The starting design is an antibody Fv set against a histidine kinase/HSP90-like ATPase domain-containing protein from Streptomyces. All structures and binding effects here are computed, not measured.

Target sequence: MSEARSWASDFLCGLSRMHPPASSDAHDDVLLVVSALSSNAFAFAPGPFTLTLGSTLSGRVHVALTDTNPTEPRPRPFDLNGCGGLGWHLINALAEQTIIGPEVDGKTVHTFLPW

Starting design: VH: EVQLVQSGPELKKPGASVKVSCKASGYLFAFYRMNWVRQAPGQGLEWMGWIRGLRDKLTYADDFKGRFVFSLDTSVSTAYLQISSLKAEDTAVYYCERMQEFDNWGQGTLVTVSS VL: DIQVTQSPSSLSASVGDRVTITCITSTDIYNALNWYQQKPGKVPKLLISGASTLQPGVPSRFSGSGSGTDFTLTISSLQPEDVATYYCLQYWLGQLTFGQGTKVEIK

The two are predicted to dock like this:
Amino acid sequence: MSEARSWASDFLCGLSRMHPPASSDAHDDVLLVVSALSSNAFAFAPGPFTLTLGSTLSGRVHVALTDTNPTEPRPRPFDLNGCGGLGWHLINALAEQTIIGPEVDGKTVHTFLPW
Amino acid sequence: EVQLVQSGPELKKPGASVKVSCKASGYLFAFYRMNWVRQAPGQGLEWMGWIRGLRDKLTYADDFKGRFVFSLDTSVSTAYLQISSLKAEDTAVYYCERMQEFDNWGQGTLVTVSS
Amino acid sequence: DIQVTQSPSSLSASVGDRVTITCITSTDIYNALNWYQQKPGKVPKLLISGASTLQPGVPSRFSGSGSGTDFTLTISSLQPEDVATYYCLQYWLGQLTFGQGTKVEIK
Repeated sequence: MSEARSWASDFLCGLSRMHPPASSDAHDDVLLVVSALSSNAFAFAPGPFTLTLGSTLSGRVHVALTDTNPTEPRPRPFDLNGCGGLGWHLINALAEQTIIGPEVDGKTVHTFLPW
Repeated sequence: EVQLVQSGPELKKPGASVKVSCKASGYLFAFYRMNWVRQAPGQGLEWMGWIRGLRDKLTYADDFKGRFVFSLDTSVSTAYLQISSLKAEDTAVYYCERMQEFDNWGQGTLVTVSS
Repeated sequence: DIQVTQSPSSLSASVGDRVTITCITSTDIYNALNWYQQKPGKVPKLLISGASTLQPGVPSRFSGSGSGTDFTLTISSLQPEDVATYYCLQYWLGQLTFGQGTKVEIK
């Protein structure tokens, strides 16, 4: 959990030196999405997950998380439970695009964030 | 339930300005993009852009960069579209619309520009 | 900018006919495409999201297919209440484009 966030932070610091973000919030937003994806995988998927970060040719940050739960994520009512429902609202709010890719024994959630 | 209620019809002369409002209720207003969509009489739907409270983001479609200004008042959950230097070609119904995964449209606001 | 070409611009068919409407995008948008129905004087209604997901309350005679650049809306058996204009909307990476629309009429 915190290791994933530390890895993401190191990647983004490196990216910032080569390609500074367009807004002061971009770095933090990527970290929020990493945290939300990781928390959802920990809460709802058995086994390990794989986190991948990269940049696209169009200057976006690509965050992908592969887990072992093939069930597509669903937004939940915000006021009912807070933690689980807010996570997907936050991911969808901050990402410009989200794609769910099927895997043999799970899924990959692809997110594309502005940088 | 989610509602988007727009201000009433406007009759304006060329060169004037107009401000259309869209009052939202029933959801996390700041978390979601508010889209503006134009439909000229007898014509198709035309996306104008969106604005979002979270992280103060906005995007204008290329044809709407200039005389068209989006704004929000989060204290009253209201989005605004302001059109300055009105032209006859601005005569249209203007819709507000929330995120594509939810089917929430305002009722539309007819703006008529006539000498 | 992602261009969307919707065809046909209009069609006329009999009750019970199978109707197809296509949208082609200038670049790969994966499944980021919606279909809307608009009747005269009404707000648009979402029929299909994510290229193929039928919305609640929409009759099962409506279906969407395709991914990448080629997308199709199908009405398996046209009904009188389906007279409307239909639009696709691509929404890849927060830049939206409507198709030009397809007016569907009953002969």

Numbering runs sequentially along each chain, and binder residues are marked VH or VL. VH F31, Y32, R52 and L54 meet the target's helical stretch from H89 to L94, with VH L28 on target F78 and VH R55 pairing with target D25 and D29. VL Y30, W92 and L93 cover the target's strand residues R60, Q97, I99 and F112.

What do VH K57R, VL Y30K and VL L93Y do to the predicted strength of the complex? They weaken it. VH K57 has no steady contact to lose, but VL Y30 rests on target I99, and VL L93 on target R60, Q97 and F112. Added charge or bulk may fit poorly there, though the variant's placement is too uncertain to tell.

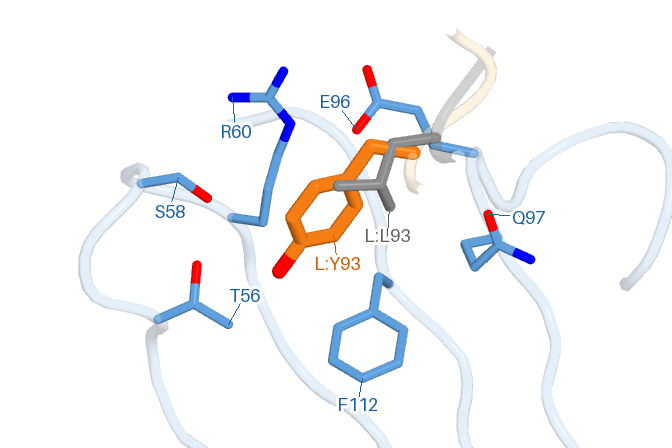
VL L93Y near target R60, Q97 and F112, with the old side chain gray, the new one orange and target residues blue. Each close-up shows one of several predicted models, with close polar atoms joined by dashes; the description keeps to bonds found in a majority of the models.

Can a variant with VH L28I, VH R55Y and VL L93P out-bind the current lead, still the starting design? No, it is predicted to fall short. No reliable pose emerges, but tyrosine cannot keep VH R55's salt bridges, and proline lacks a backbone NH, which could disturb VL L93's hydrogen bond to target Q97.

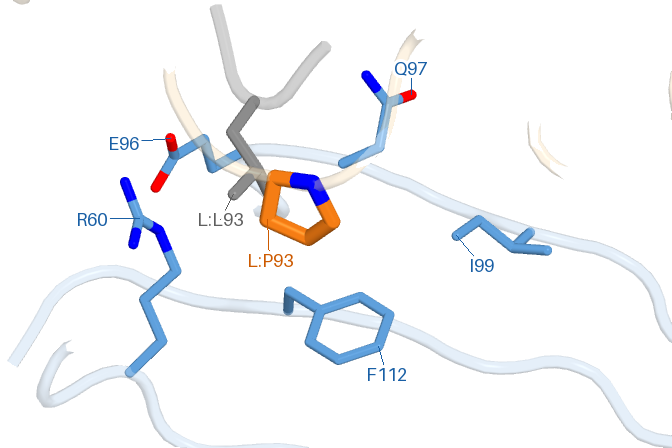
VL L93P near target R60, Q97 and F112.

Would you expect VH R55H, VH K57S and VL Y91N to loosen the binder's hold? Yes, the modelled hold loosens. The new contacts are unresolved. VH K57 and VL Y91 make little contact beforehand, so suspicion falls on VH 55, where a short, mostly neutral histidine is a poor partner for two target aspartates.

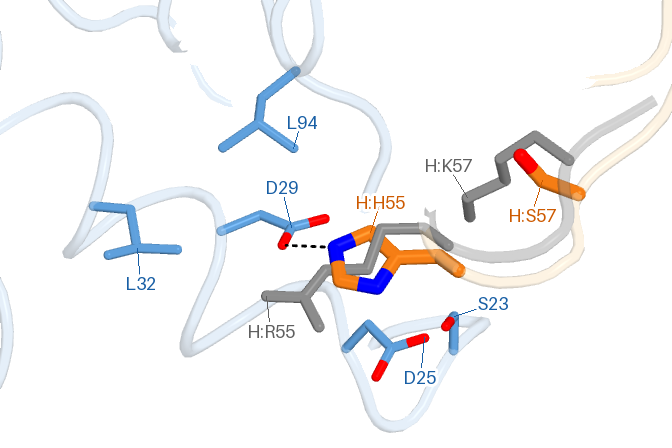
VH R55H and K57S near target D25, D29 and L94.

Do VH Y32P, VH L54P and VL Y30N affect binding? They seem to: predicted binding weakens greatly. The old side chains meet target H89, L94 and I99 respectively, and VH Y32 also supplies a hydrogen bond. Two prolines might distort the loops too, but there is no dependable pose to check.

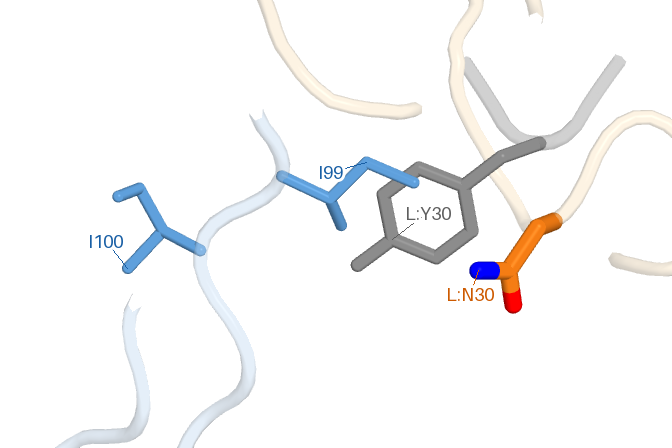
VL Y30N near target I99 and I100.

With VH R52L, VL W92T and VL L93N, would the binder hold on more firmly? No, less firmly, by prediction. Leucine cannot reproduce VH R52's hydrogen bond to the backbone of target A93, and the VL edits offer less nonpolar surface to the target's strands. Where this variant sits is unclear.

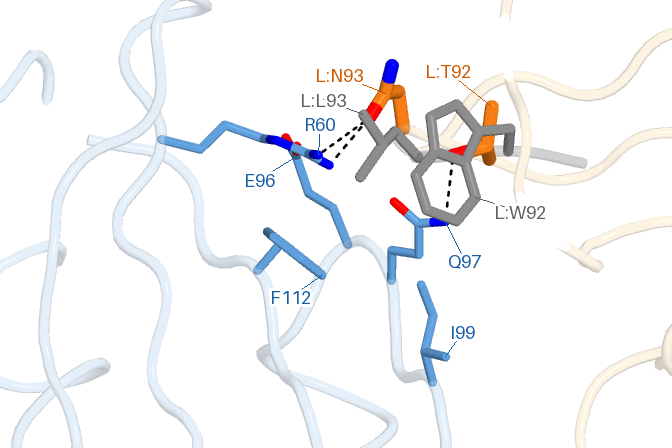
VL W92T and L93N near target Q97, I99 and F112.

How would binding shift with VH F31Y, VH R55S and VL G94M? It would likely weaken a great deal. The model settles on no clear arrangement. Serine gives up VH R55's salt bridges, tyrosine brings a hydroxyl toward target H89, L90 and A93, and methionine may crowd target E96, which glycine only grazes.

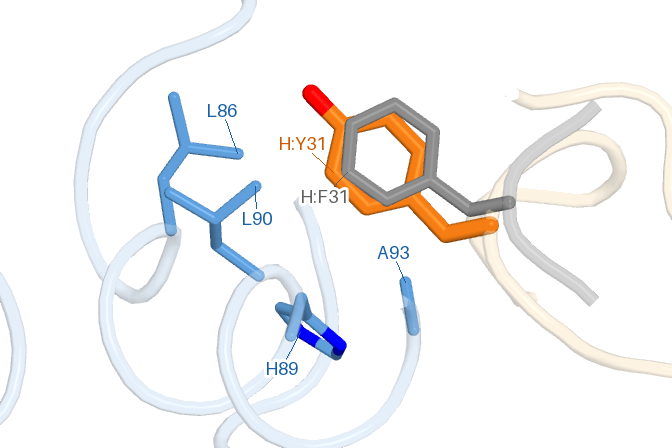
VH F31Y near target H89, L90 and A93.

What do VH R33K, VL A32S and VL W92Q do to the complex? They sharply reduce its predicted strength. The first two replace residues with only glancing contacts, while VL W92 lies against target Q97 and I99. Losing its broad ring is a plausible cause, though the new contacts cannot be read.

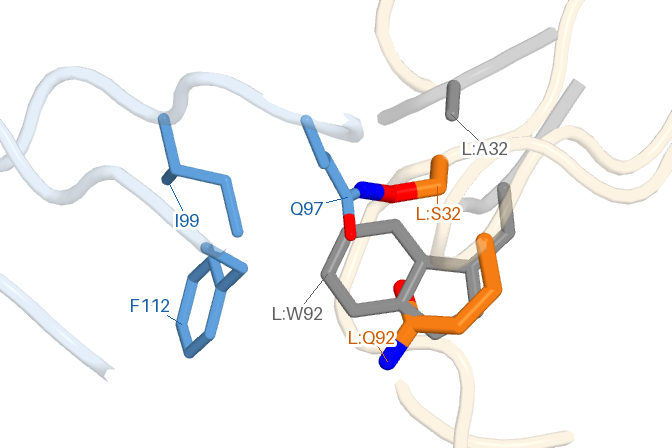
VL W92Q and A32S near target Q97, I99 and F112.

Can a variant with VH L28I and VL W92R out-bind the current lead? No, it is computed to fall far short. Its placement is doubtful. Isoleucine keeps a nonpolar group for target F78, so the likelier problem is a charge replacing the tryptophan beside target I99.

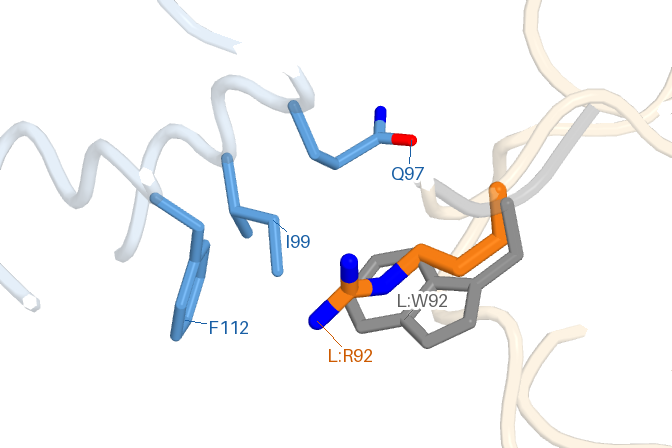
VL W92R, with the variant laid onto the earlier design's pose, near target Q97, I99 and F112.

Would you expect VH F31Y, VL Y91R and VL L93A to loosen the hold? Yes, the predicted hold is much looser. Alanine removes most of the leucine that meets target R60 and F112. VH F31Y again accompanies a large drop, but with other edits present and no trustworthy pose, its share is unknown. The starting design remains the current lead.

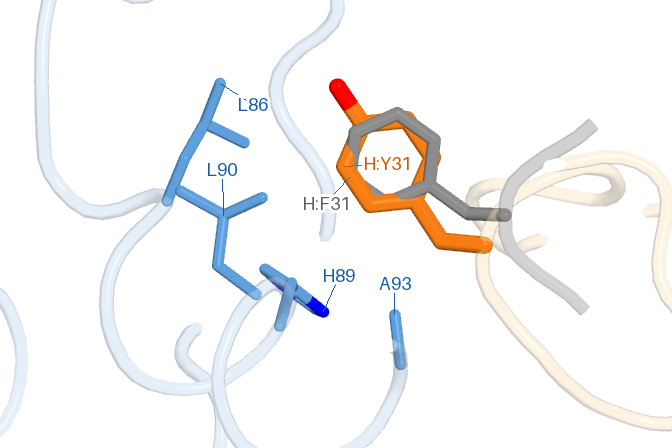
VH F31Y beside target L86, H89, L90 and A93.

Do VH R52Q and VL Q95V affect binding? They seem to: predicted binding improves. Glutamine keeps the hydrogen bond to target A93's backbone and also nestles against that residue. VH R33 gains a hydrogen bond to the backbone of target A95, and VH K57 to those of A93 and L94, although VH L54 slips off target L94. Position VL 95 has no steady contact either way. The shorter, neutral glutamine may make room for its neighbours, but this step does not separate the edits. Both enter the current lead.

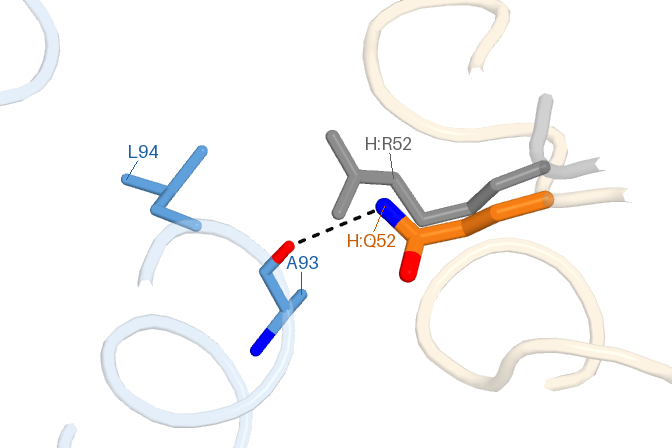
VH R52Q near target A93 and L94.

With VH L28P and VH L54F, would the binder hold on more firmly? No, about as firmly as before in the model. Proline keeps leucine's contacts with target F78 and H89. Phenylalanine lies against target L90, A93 and L94, which VH L54 only brushes. The contacts do not explain the tie, and neither edit is kept.

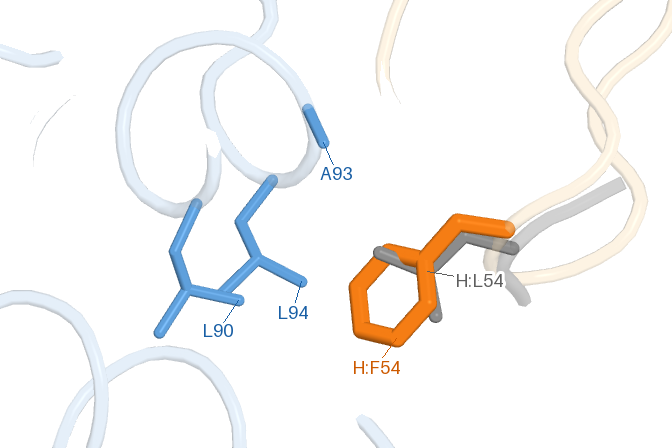
VH L54F near target L90, A93 and L94.

How would binding shift with VH L54F, VH E101D and VL A32V? It would probably strengthen. Phenylalanine again covers target L90, A93 and L94, and valine fits against target Q97 and I99, where alanine only skims Q97. VH D101 has no steady contact, and VH L28 and VL Y30 lose their contacts with target F78 and I99 respectively. Fuller nonpolar packing may explain the gain, though VH L54F brings no net benefit when paired with VH L28P. All three edits join the current lead.

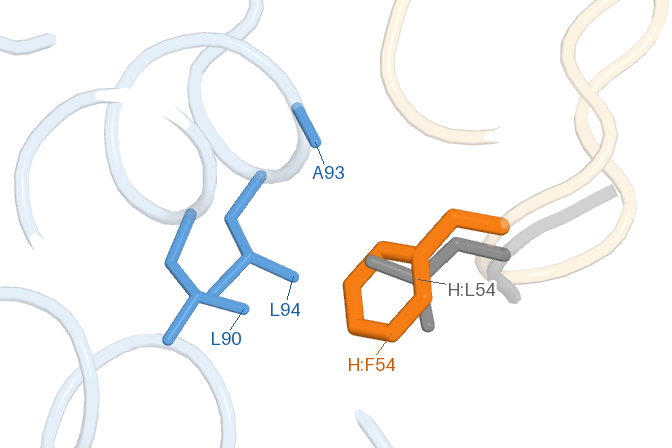
VH L54F beside target L90, A93 and L94.

What do VH F102S, VL Y91F and VL G94S do to the complex? They strengthen it in the prediction. VL S94 hydrogen-bonds to target E96's backbone, including through its own main chain, while VH R33 loses its bond there. VH Y32 gains packing and a hydrogen bond with target N92, and VH L28 returns to target F78. VH 102 stays off the target and VL 91 still only grazes target Q97. The serine at VL 94 may secure the strand edge, though indirect effects of the others are possible. All three carry forward.

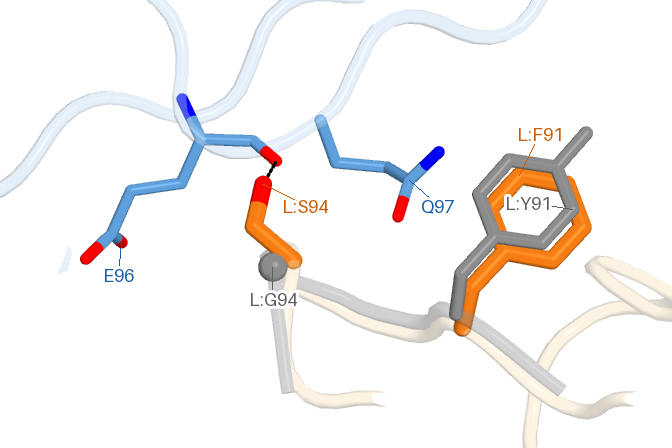
VL G94S and Y91F near target E96 and Q97.

Can a variant with VH D101S, VL V32N and VL L93Q out-bind the current lead? No, its predicted binding is far weaker. In the current lead, VH D101 touches target P75 and hydrogen-bonds to target W88 and N92; serine does neither. VL N32 hardly reaches target Q97 and I99. VL Q93 finds a hydrogen bond to target S58 but loses F112 and the backbone bond to Q97. Bonds from VH Y32 and Q100 to target N92 also go, as does VL S94's main-chain bond, suggesting that the contacts support one another.

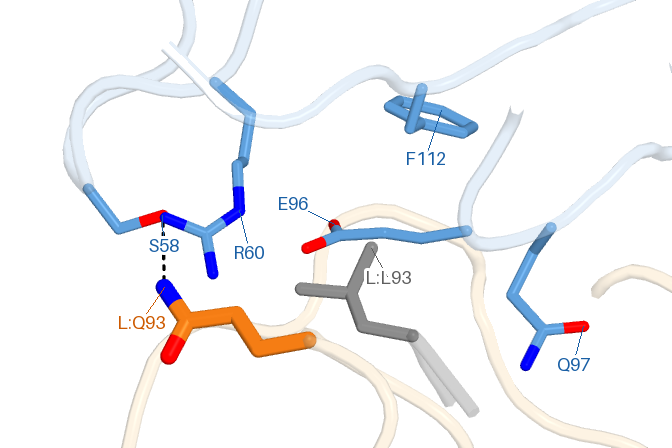
VL L93Q near target S58, R60, Q97 and F112.

Would you expect VH R55S, VH Q100P and VL V32L to loosen the hold? Yes, the computed hold loosens greatly. VH S55 loses both salt bridges, VH P100 loses the bond to target N92's backbone, and VL L32 keeps target Q97 but not I99. VH Y32 and L28 also leave target N92 and F78 respectively. New contacts from VH R33 to target N92 and from VL Y30 to target I99 apparently cannot compensate.

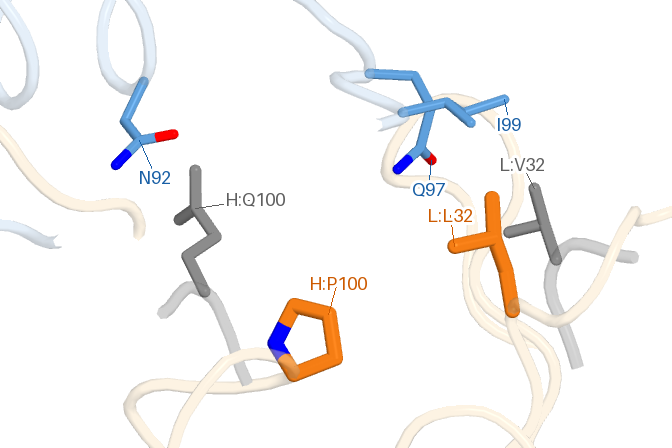
VL V32L and VH Q100P near target N92, Q97 and I99.

The best design overall carries VH R52Q, L54F, E101D and F102S with VL A32V, Y91F, G94S and Q95V. It is predicted to bind far better than the start, with a confidently modelled interface.

Final design: VH: EVQLVQSGPELKKPGASVKVSCKASGYLFAFYRMNWVRQAPGQGLEWMGWIQGFRDKLTYADDFKGRFVFSLDTSVSTAYLQISSLKAEDTAVYYCERMQDSDNWGQGTLVTVSS VL: DIQVTQSPSSLSASVGDRVTITCITSTDIYNVLNWYQQKPGKVPKLLISGASTLQPGVPSRFSGSGSGTDFTLTISSLQPEDVATYYCLQFWLSVLTFGQGTKVEIK

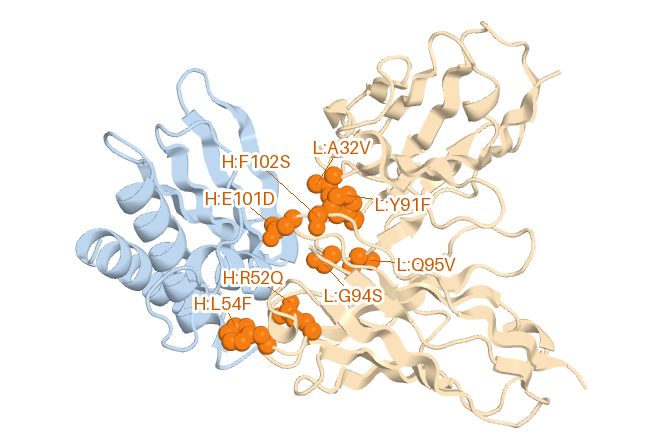
The whole final complex, with the target pale blue, the binder pale orange and side chains that differ from the start as orange spheres.

Since every step combines edits, preferences at single positions are inferences. Along the target's helix from H89 to L94, the predictions favor aromatic rings at VH 31, 32 and 54, with VH L28 reaching target F78. They favor hydrogen-bond donors at VH Q52, K57 and R33 for the target backbone from A93 to A95, and polar partners at VH Y32, Q100 and D101 around target N92. The target's D25 and D29 call for a long positive side chain, arginine at VH 55. On the target's strands, the favored set is nonpolar VL V32, W92 and L93, with a small serine at VL 94 bonding to the backbone of target E96.

The predictions argue against combinations that remove the VH 55 charge, replace VL W92 or L93, put polar side chains at VL 32, or break the hydrogen bonds around target N92.